# Fitting a minibinder to a DUF4430 protein

The binder covers a surface of strands, loops and a little helix on a DUF4430 domain-containing protein from Halobacteriovorax, with hydrophobic side chains lying beside exposed backbone. Everything said here about structures and binding comes from computation rather than measurement.

Target sequence, possibly one domain of the protein: MKTLILLLPLFSTHTFAVTLEVVGPCSETAVIEVEYDISDLSQSVGFYSVEMFTAFDIPFLGTDGGMNSIINTPTGKKAIEKISETKMRAHGWCYQVDGFEPAAMTNNYFFPTKTSHLRWVFGYSTFDGDIFTGIGEWTGYCDPTYAVKPAQFCQ

Starting binder: MDELDEIIEDLEDIMEDLRDSGDDPEGTKFFRAAISSIIRVFRRALHSDDGYSSSQYPIYQAARTMIEYYEEE

Co-folded model of the target and the binder:
Amino acid sequence: MKTLILLLPLFSTHTFAVTLEVVGPCSETAVIEVEYDISDLSQSVGFYSVEMFTAFDIPFLGTDGGMNSIINTPTGKKAIEKISETKMRAHGWCYQVDGFEPAAMTNNYFFPTKTSHLRWVFGYSTFDGDIFTGIGEWTGYCDPTYAVKPAQFCQ
Amino acid sequence: MDELDEIIEDLEDIMEDLRDSGDDPEGTKFFRAAISSIIRVFRRALHSDDGYSSSQYPIYQAARTMIEYYEEE
């Protein structure tokens, strides 16, 4: 009596869904991994990020242009890791699409397909200052925070 | 594009506020260097041949964190 019901799910389970991964500061294993059916490719990665975080009740601070916080990660002073008197890491959220880290703001980047993989990763950029001149350079951008596991975010 | 222009304006406003501060010019030296360096990197990236630098969003991430740090004071 229930044989036909099993066949219907098989025909309807093939979905074209974006995979969302959220990777925090302490492990390369995503803390969130969900799939979301996007309506079309004409809306930006930023638009759909806001839509997905809202739909899945993922806490965030940001706009369709970029994210300050996902999953209640620290911002501002608490997102700065002081390495020395002249060196710091500024931590924040970065994104990848299909393993590529786009240069564009998230409101100016679009999914190539409806089965793209979106990965939001907590990452950092490093500032290295010269104590004699008071001038310095930012080096490294969006390096994964989980690779260094700083105590101030992990524990 | 609007986010990049706004970020640059916010960074420049912070630099003006820090220059006008009289209470700790040595204590703000490191922070001013970090902000000045971001502004320089952003302007260089915007001047690049591809119209969108290879670093706009990664630099935005750093800039956003520095602005938030300043606003929390």
């Amino acid at each position: 009596m229930k044989t036909l019901i099993l066949l219907l799910p098989l025909f309807s389970t093939h979905t074209f869904a974006v995979t969302l991964e959220v990777v925090g500061p302490c492990s390369e294993t995503a803390v969130i991994e969900v799939e979301y059916d996007i309506s079309d490719l004409s809306q930006s990665v930023g638009f759909y990020s806001v839509e997905m975080f809202t739909a899945f009740d993922i806490p965030f601070l940001g706009t369709d242009g970029g994210m300050n916080s996902i999953i209640n990660t620290p911002t501002g002073k608490k997102a700065i890791e002081k390495i020395s008197e002249t060196k710091m890491r500024a931590h924040g959220w970065c994104y990848q699409v299909d393993g590529f880290e786009p240069a564009a703001m998230t409101n100016n980047y679009f999914f190539p397909t409806k089965t793209s993989h979106l990965r939001w990763v907590f990452g950092y950029s490093t500032f290295d200052g010269d104590i004699f001149t008071g001038i310095g350079e930012w080096t490294g951008y969006c390096d994964p925070t989980y690779a260094v596991k700083p105590a101030q975010f992990c524990q | 594009m609007d986010e990049l222009d706004e970020i640059i304006e916010d960074l420049e406003d912070i630099m003006e506020d820090l220059r006008d501060s009289g209470d700790d010019p040595e204590g703000t030296k490191f922070f001013r260097a970090a902000i000045s360096s971001i502004i320089r990197v952003f302007r260089r990236a915007l001047h690049s041949d591809d119209g969108y630098s290879s670093s706009q969003y990664p630099i935005y991430q750093a800039a956003r964190t520095m602005i938030e740090y300043y606003e929390e004071e």

The 73-residue binder meets the target mainly through its second and third helices and the loop between them. Each mutant is compared with the parent sequence, the best design up to that point.

## S54P

What does S54P do to predicted affinity for the target?

Result: It reduces it. Binder loop residue S54 only grazes target A103, and proline makes no lasting contact. Proline restricts the backbone, so the cost may lie in the loop's shape. The parent sequence stays.

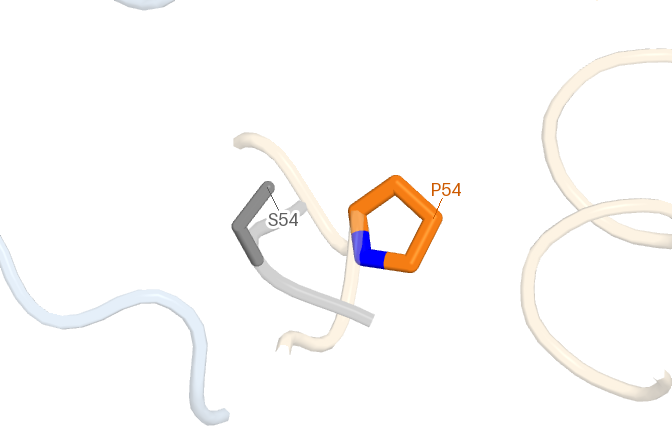
S54P, with the old binder laid onto the new pose; close-ups show old side chains in gray, new ones in orange and target residues in blue, though none is near enough here. Dashes in these pictures mark polar contacts in a single prediction; the description keeps to bonds found in a majority of the models.

## F30L and Y69W

Would I regret ordering F30L with Y69W?

Result: No, predicted binding improves. On binder helix 2, L30 keeps phenylalanine's contacts with target T86, M88 and F127, and trades K87 for K82. On helix 3, W69 keeps tyrosine's contacts with target G76 and K77 and also reaches I80. Binder F31 now meets target I80 and M88 too. Hydrophobic packing plausibly improves, though neither mutation can take the credit alone. Both enter the parent sequence.

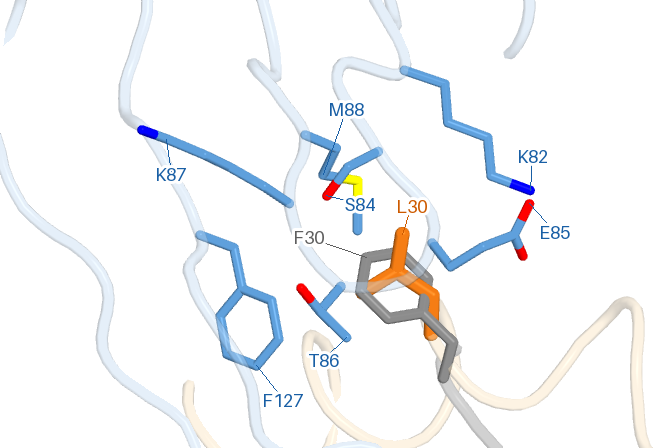
F30L with target K82, T86, M88 and F127.

## R64T

Does R64T improve binding to the target?

Result: No, it is predicted to make binding worse. On binder helix 3, R64 hydrogen-bonds to the backbone of target G65 and lies against G66. Threonine merely brushes target N68 and is probably too short to replace those contacts. R64 stays.

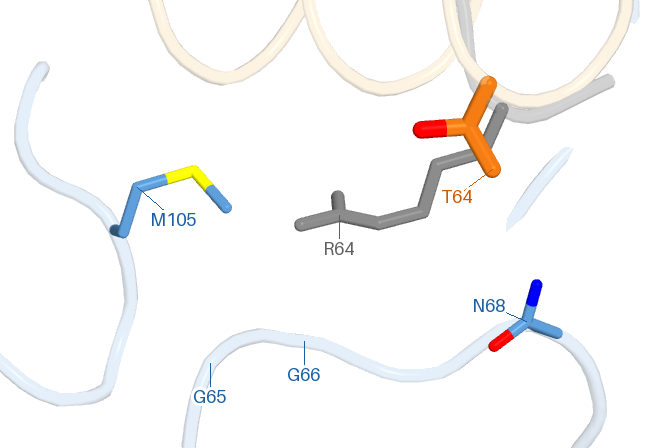
R64T with target G65, G66 and N68.

## A34F

How does A34F affect affinity?

Result: It reduces predicted affinity sharply. On binder helix 2, A34 sits against target F127 and W138, and its backbone hydrogen-bonds to W138. Phenylalanine touches both and adds target M88, but the hydrogen bond disappears and the binder shifts. The ring seems too large for this close fit, and A34 stays.

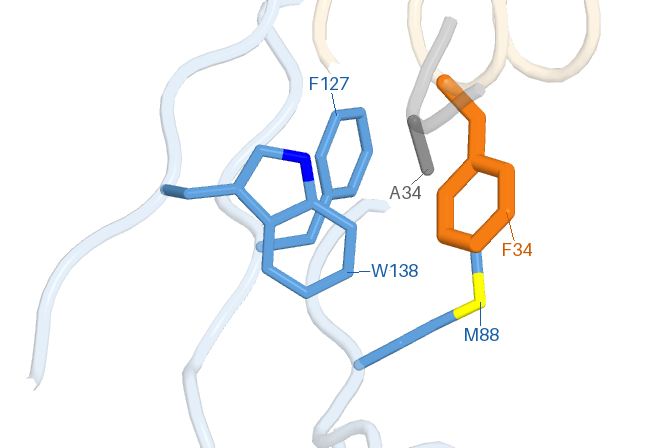
A34F with target M88, F127 and W138.

## W69F

Is W69F something I'd regret ordering?

Result: Probably; modelled binding gets worse. Both rings touch target G76, K77 and I80 from binder helix 3, but with phenylalanine, binder F31 loses target I80 and M88. Tryptophan's broader ring may support the neighboring packing better. W69 stays.

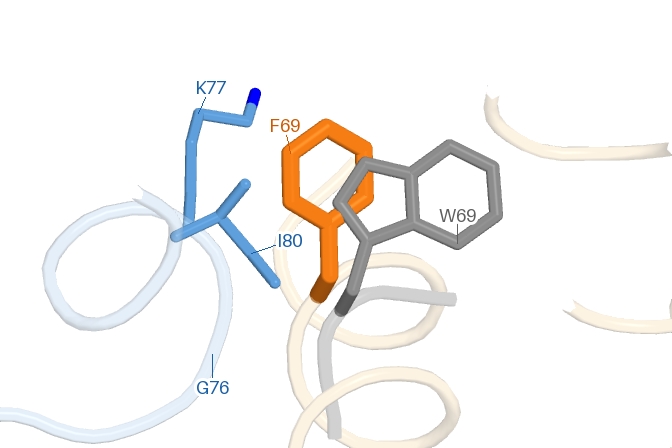
W69F with target G76, K77 and I80.

## M66L

Does M66L strengthen binding?

Result: No, the prediction is roughly neutral. On binder helix 3, methionine rests against target I80 and M88, while leucine rests against M88 and W138. Either hydrophobic side chain appears to suit this patch. The parent sequence is unchanged.

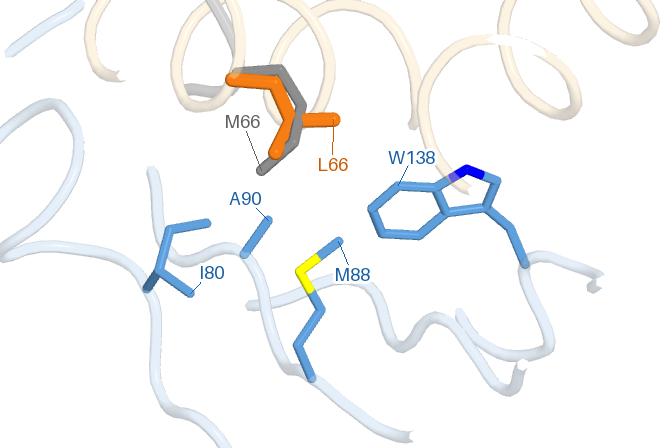
M66L with target I80, M88 and W138.

## R40N

What does R40N do to affinity?

Result: It leaves predicted affinity about the same. R40, on binder helix 2, has only glancing contact with target I135 and G136, and asparagine has no persistent partner. There was probably little to lose. R40 stays.

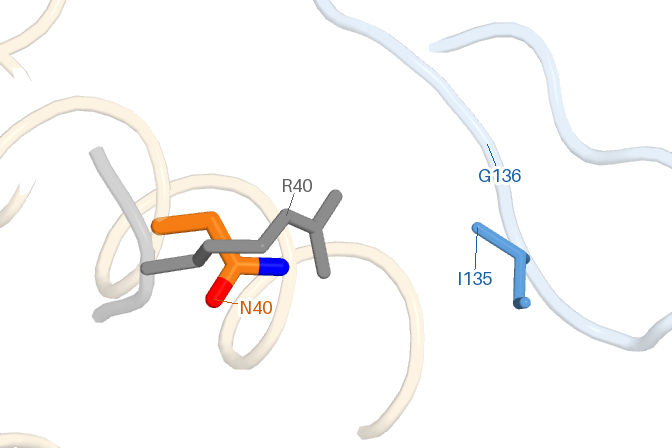
R40N with target I135 and G136.

## Y57P and T65I

Would I be sorry to have ordered Y57P with T65I?

Result: Probably; binding is expected to weaken. In the binder loop, Y57 touches target A103, whereas proline touches Y141. On helix 3, isoleucine keeps T65's contacts with target I80 and A90 but cannot supply its hydrogen bond to the H91 backbone. Either that loss or a stiffer loop could be responsible. Neither mutation is kept.

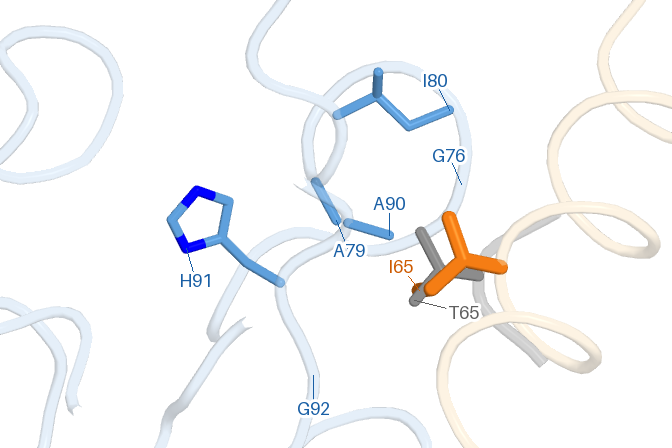
T65I with target I80, A90 and H91.

## A34F and E72L

Do A34F and E72L together improve binding?

Result: No, they make predicted binding far worse. In the parent sequence, A34 on helix 2 fits against target F127 and W138, while E72 on helix 3 hydrogen-bonds to target T75 and the K77 backbone. The mutant cannot be placed reliably on the target. Leucine's side chain cannot form those bonds, but A34F alone is already very damaging, so E72L's share is unknown. Both are dropped.

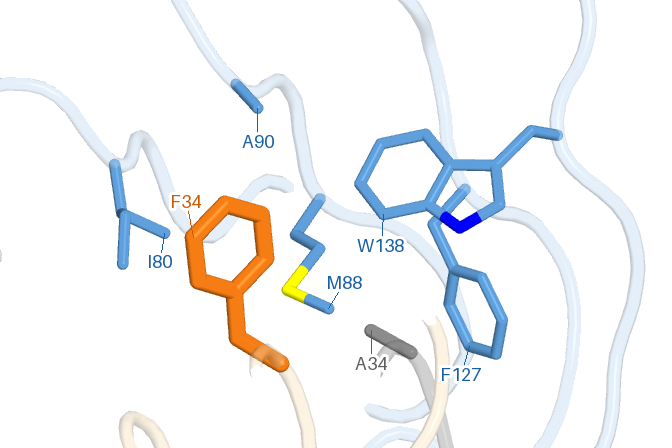
A34F with target M88, F127 and W138.

## W69N

What happens to affinity with W69N?

Result: Predicted affinity falls steeply. On binder helix 3, tryptophan covers target G76, K77 and I80; with asparagine, no trustworthy bound arrangement emerges. Together with the milder loss from phenylalanine, this suggests that the site needs a broad, largely nonpolar side chain. W69 stays.

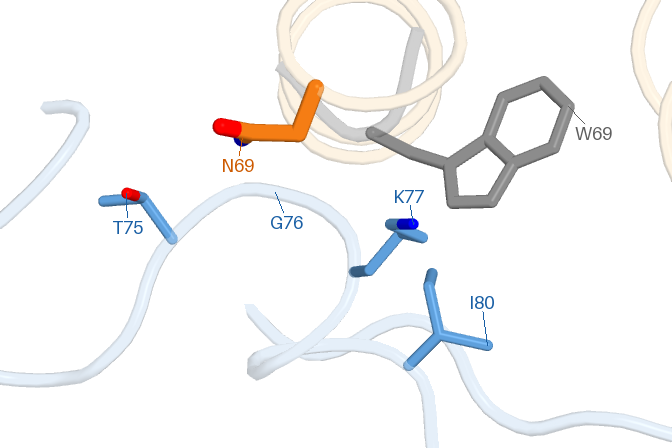
W69N with target G76, K77 and I80.

## E68F

Is E68F an order I'd regret?

Result: Not really; computed binding is about unchanged. On binder helix 3, E68 hydrogen-bonds to target N68 and the G76 backbone. Phenylalanine gives up those bonds but lies against target L61, N68 and T75, while binder R64 gains hydrogen bonds to target N68. The gains may offset the losses. The parent sequence stays.

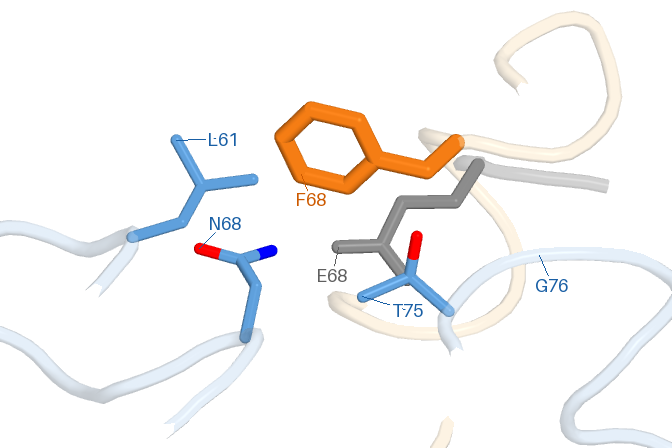
E68F with target L61, N68 and T75.

## A62F

Does A62F help binding?

Result: No, modelled binding becomes much worse. A62, on binder helix 3, rests against target W138. Phenylalanine also reaches target I80 and A90, but binder Q61 loses its hydrogen bond to the target A90 backbone. As at binder position 34, a large ring probably crowds the interface despite touching more residues. A62 stays.

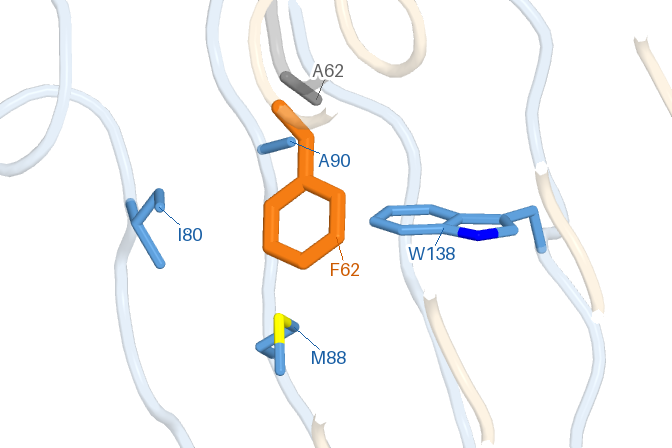
A62F with target I80, M88, A90 and W138, the old binder laid onto the new pose.

## E68D

What does E68D do to affinity for the target?

Result: It raises predicted affinity. On binder helix 3, the shorter aspartate keeps the charge and the hydrogen bond to target N68, but loses glutamate's contacts with target T75 and G76. A less flexible side chain might be easier to hold in place, though the contacts do not explain the gain. E68D joins the parent sequence.

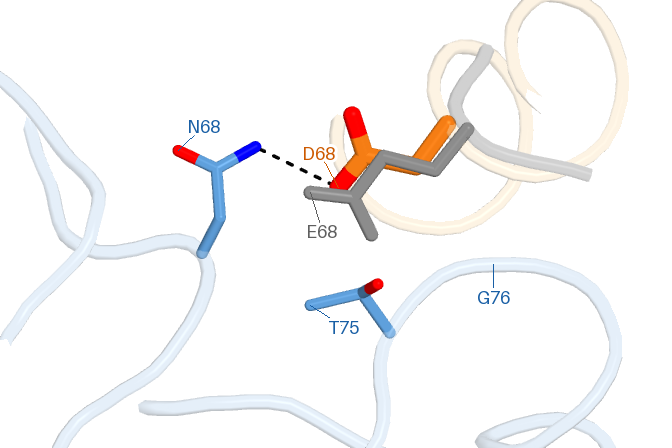
E68D with target N68, T75 and G76.

## Y57R

Would I regret ordering Y57R?

Result: No, binding is predicted to improve. In the current parent sequence, loop residue Y57 has no stable target contact. Arginine forms a salt bridge with target E101, hydrogen-bonds to its backbone and lies against target Y141. Binder Y60 also gains a hydrogen bond to the target A103 backbone. A long, positive side chain likely anchors the loop at this acidic spot. Y57R is carried forward.

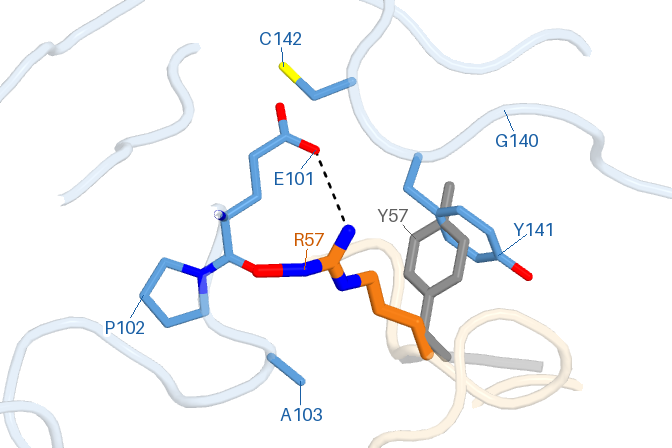
Y57R with target E101, A103 and Y141.

## F31A

Does F31A improve binding to the target?

Result: No, it weakens predicted binding. From binder helix 2, F31 presses against target I80 and M88, which alanine cannot reach. Losing that hydrophobic cover is the likely cost. F31 stays.

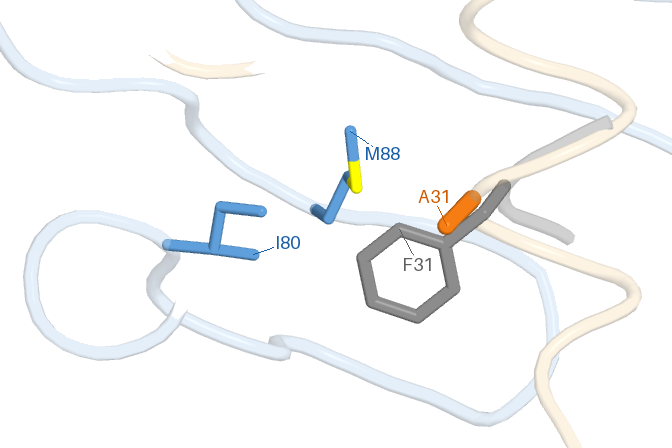
F31A with target I80 and M88.

## A33M

How does A33M change affinity?

Result: It leaves computed affinity essentially alone. On binder helix 2, A33 touches target F127; methionine keeps that contact and adds target G134. Unlike its neighbor A34, this position seems to have room to spare, but filling it brings no clear benefit. A33 stays.

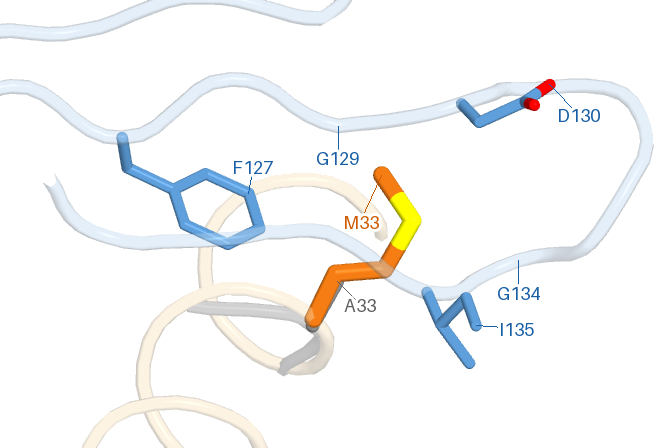
A33M with target F127 and G134.

## The overall best design

The best design carries F30L, Y57R, E68D and Y69W. It is predicted to bind far better than the starting binder, with a confidently modelled interface.

Final binder: MDELDEIIEDLEDIMEDLRDSGDDPEGTKLFRAAISSIIRVFRRALHSDDGYSSSQRPIYQAARTMIDWYEEE

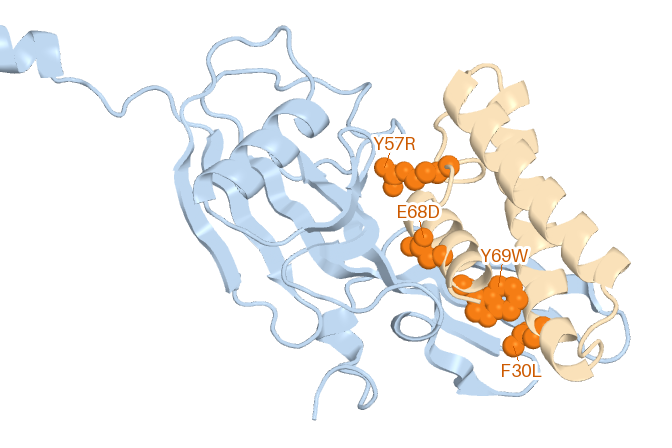
The final complex, with the target pale blue, the binder pale orange and side chains that differ from the start as orange spheres.

## What this target wants from a binder

The predictions favor hydrophobic cover over target I80, M88, F127 and W138, with each side chain sized to its space. That means tryptophan at binder position 69, phenylalanine at 31, methionine or leucine at 66, and small alanines at 34 and 62. Leucine at binder position 30 belongs to the best design but was never tested alone.

Around that patch, they favor arginine at binder position 57 facing target E101, arginine at 64 near target G66 and N68, and aspartate at 68 bonding to target N68. Binder T65 and E72 hydrogen-bond to target backbone, though their individual value is unresolved. Binder positions 33 and 40 tolerate the substitutions tried.

The predictions argue against bulky rings at binder positions 34 and 62, smaller side chains at 31, 64 and 69, and proline at 54 in the loop.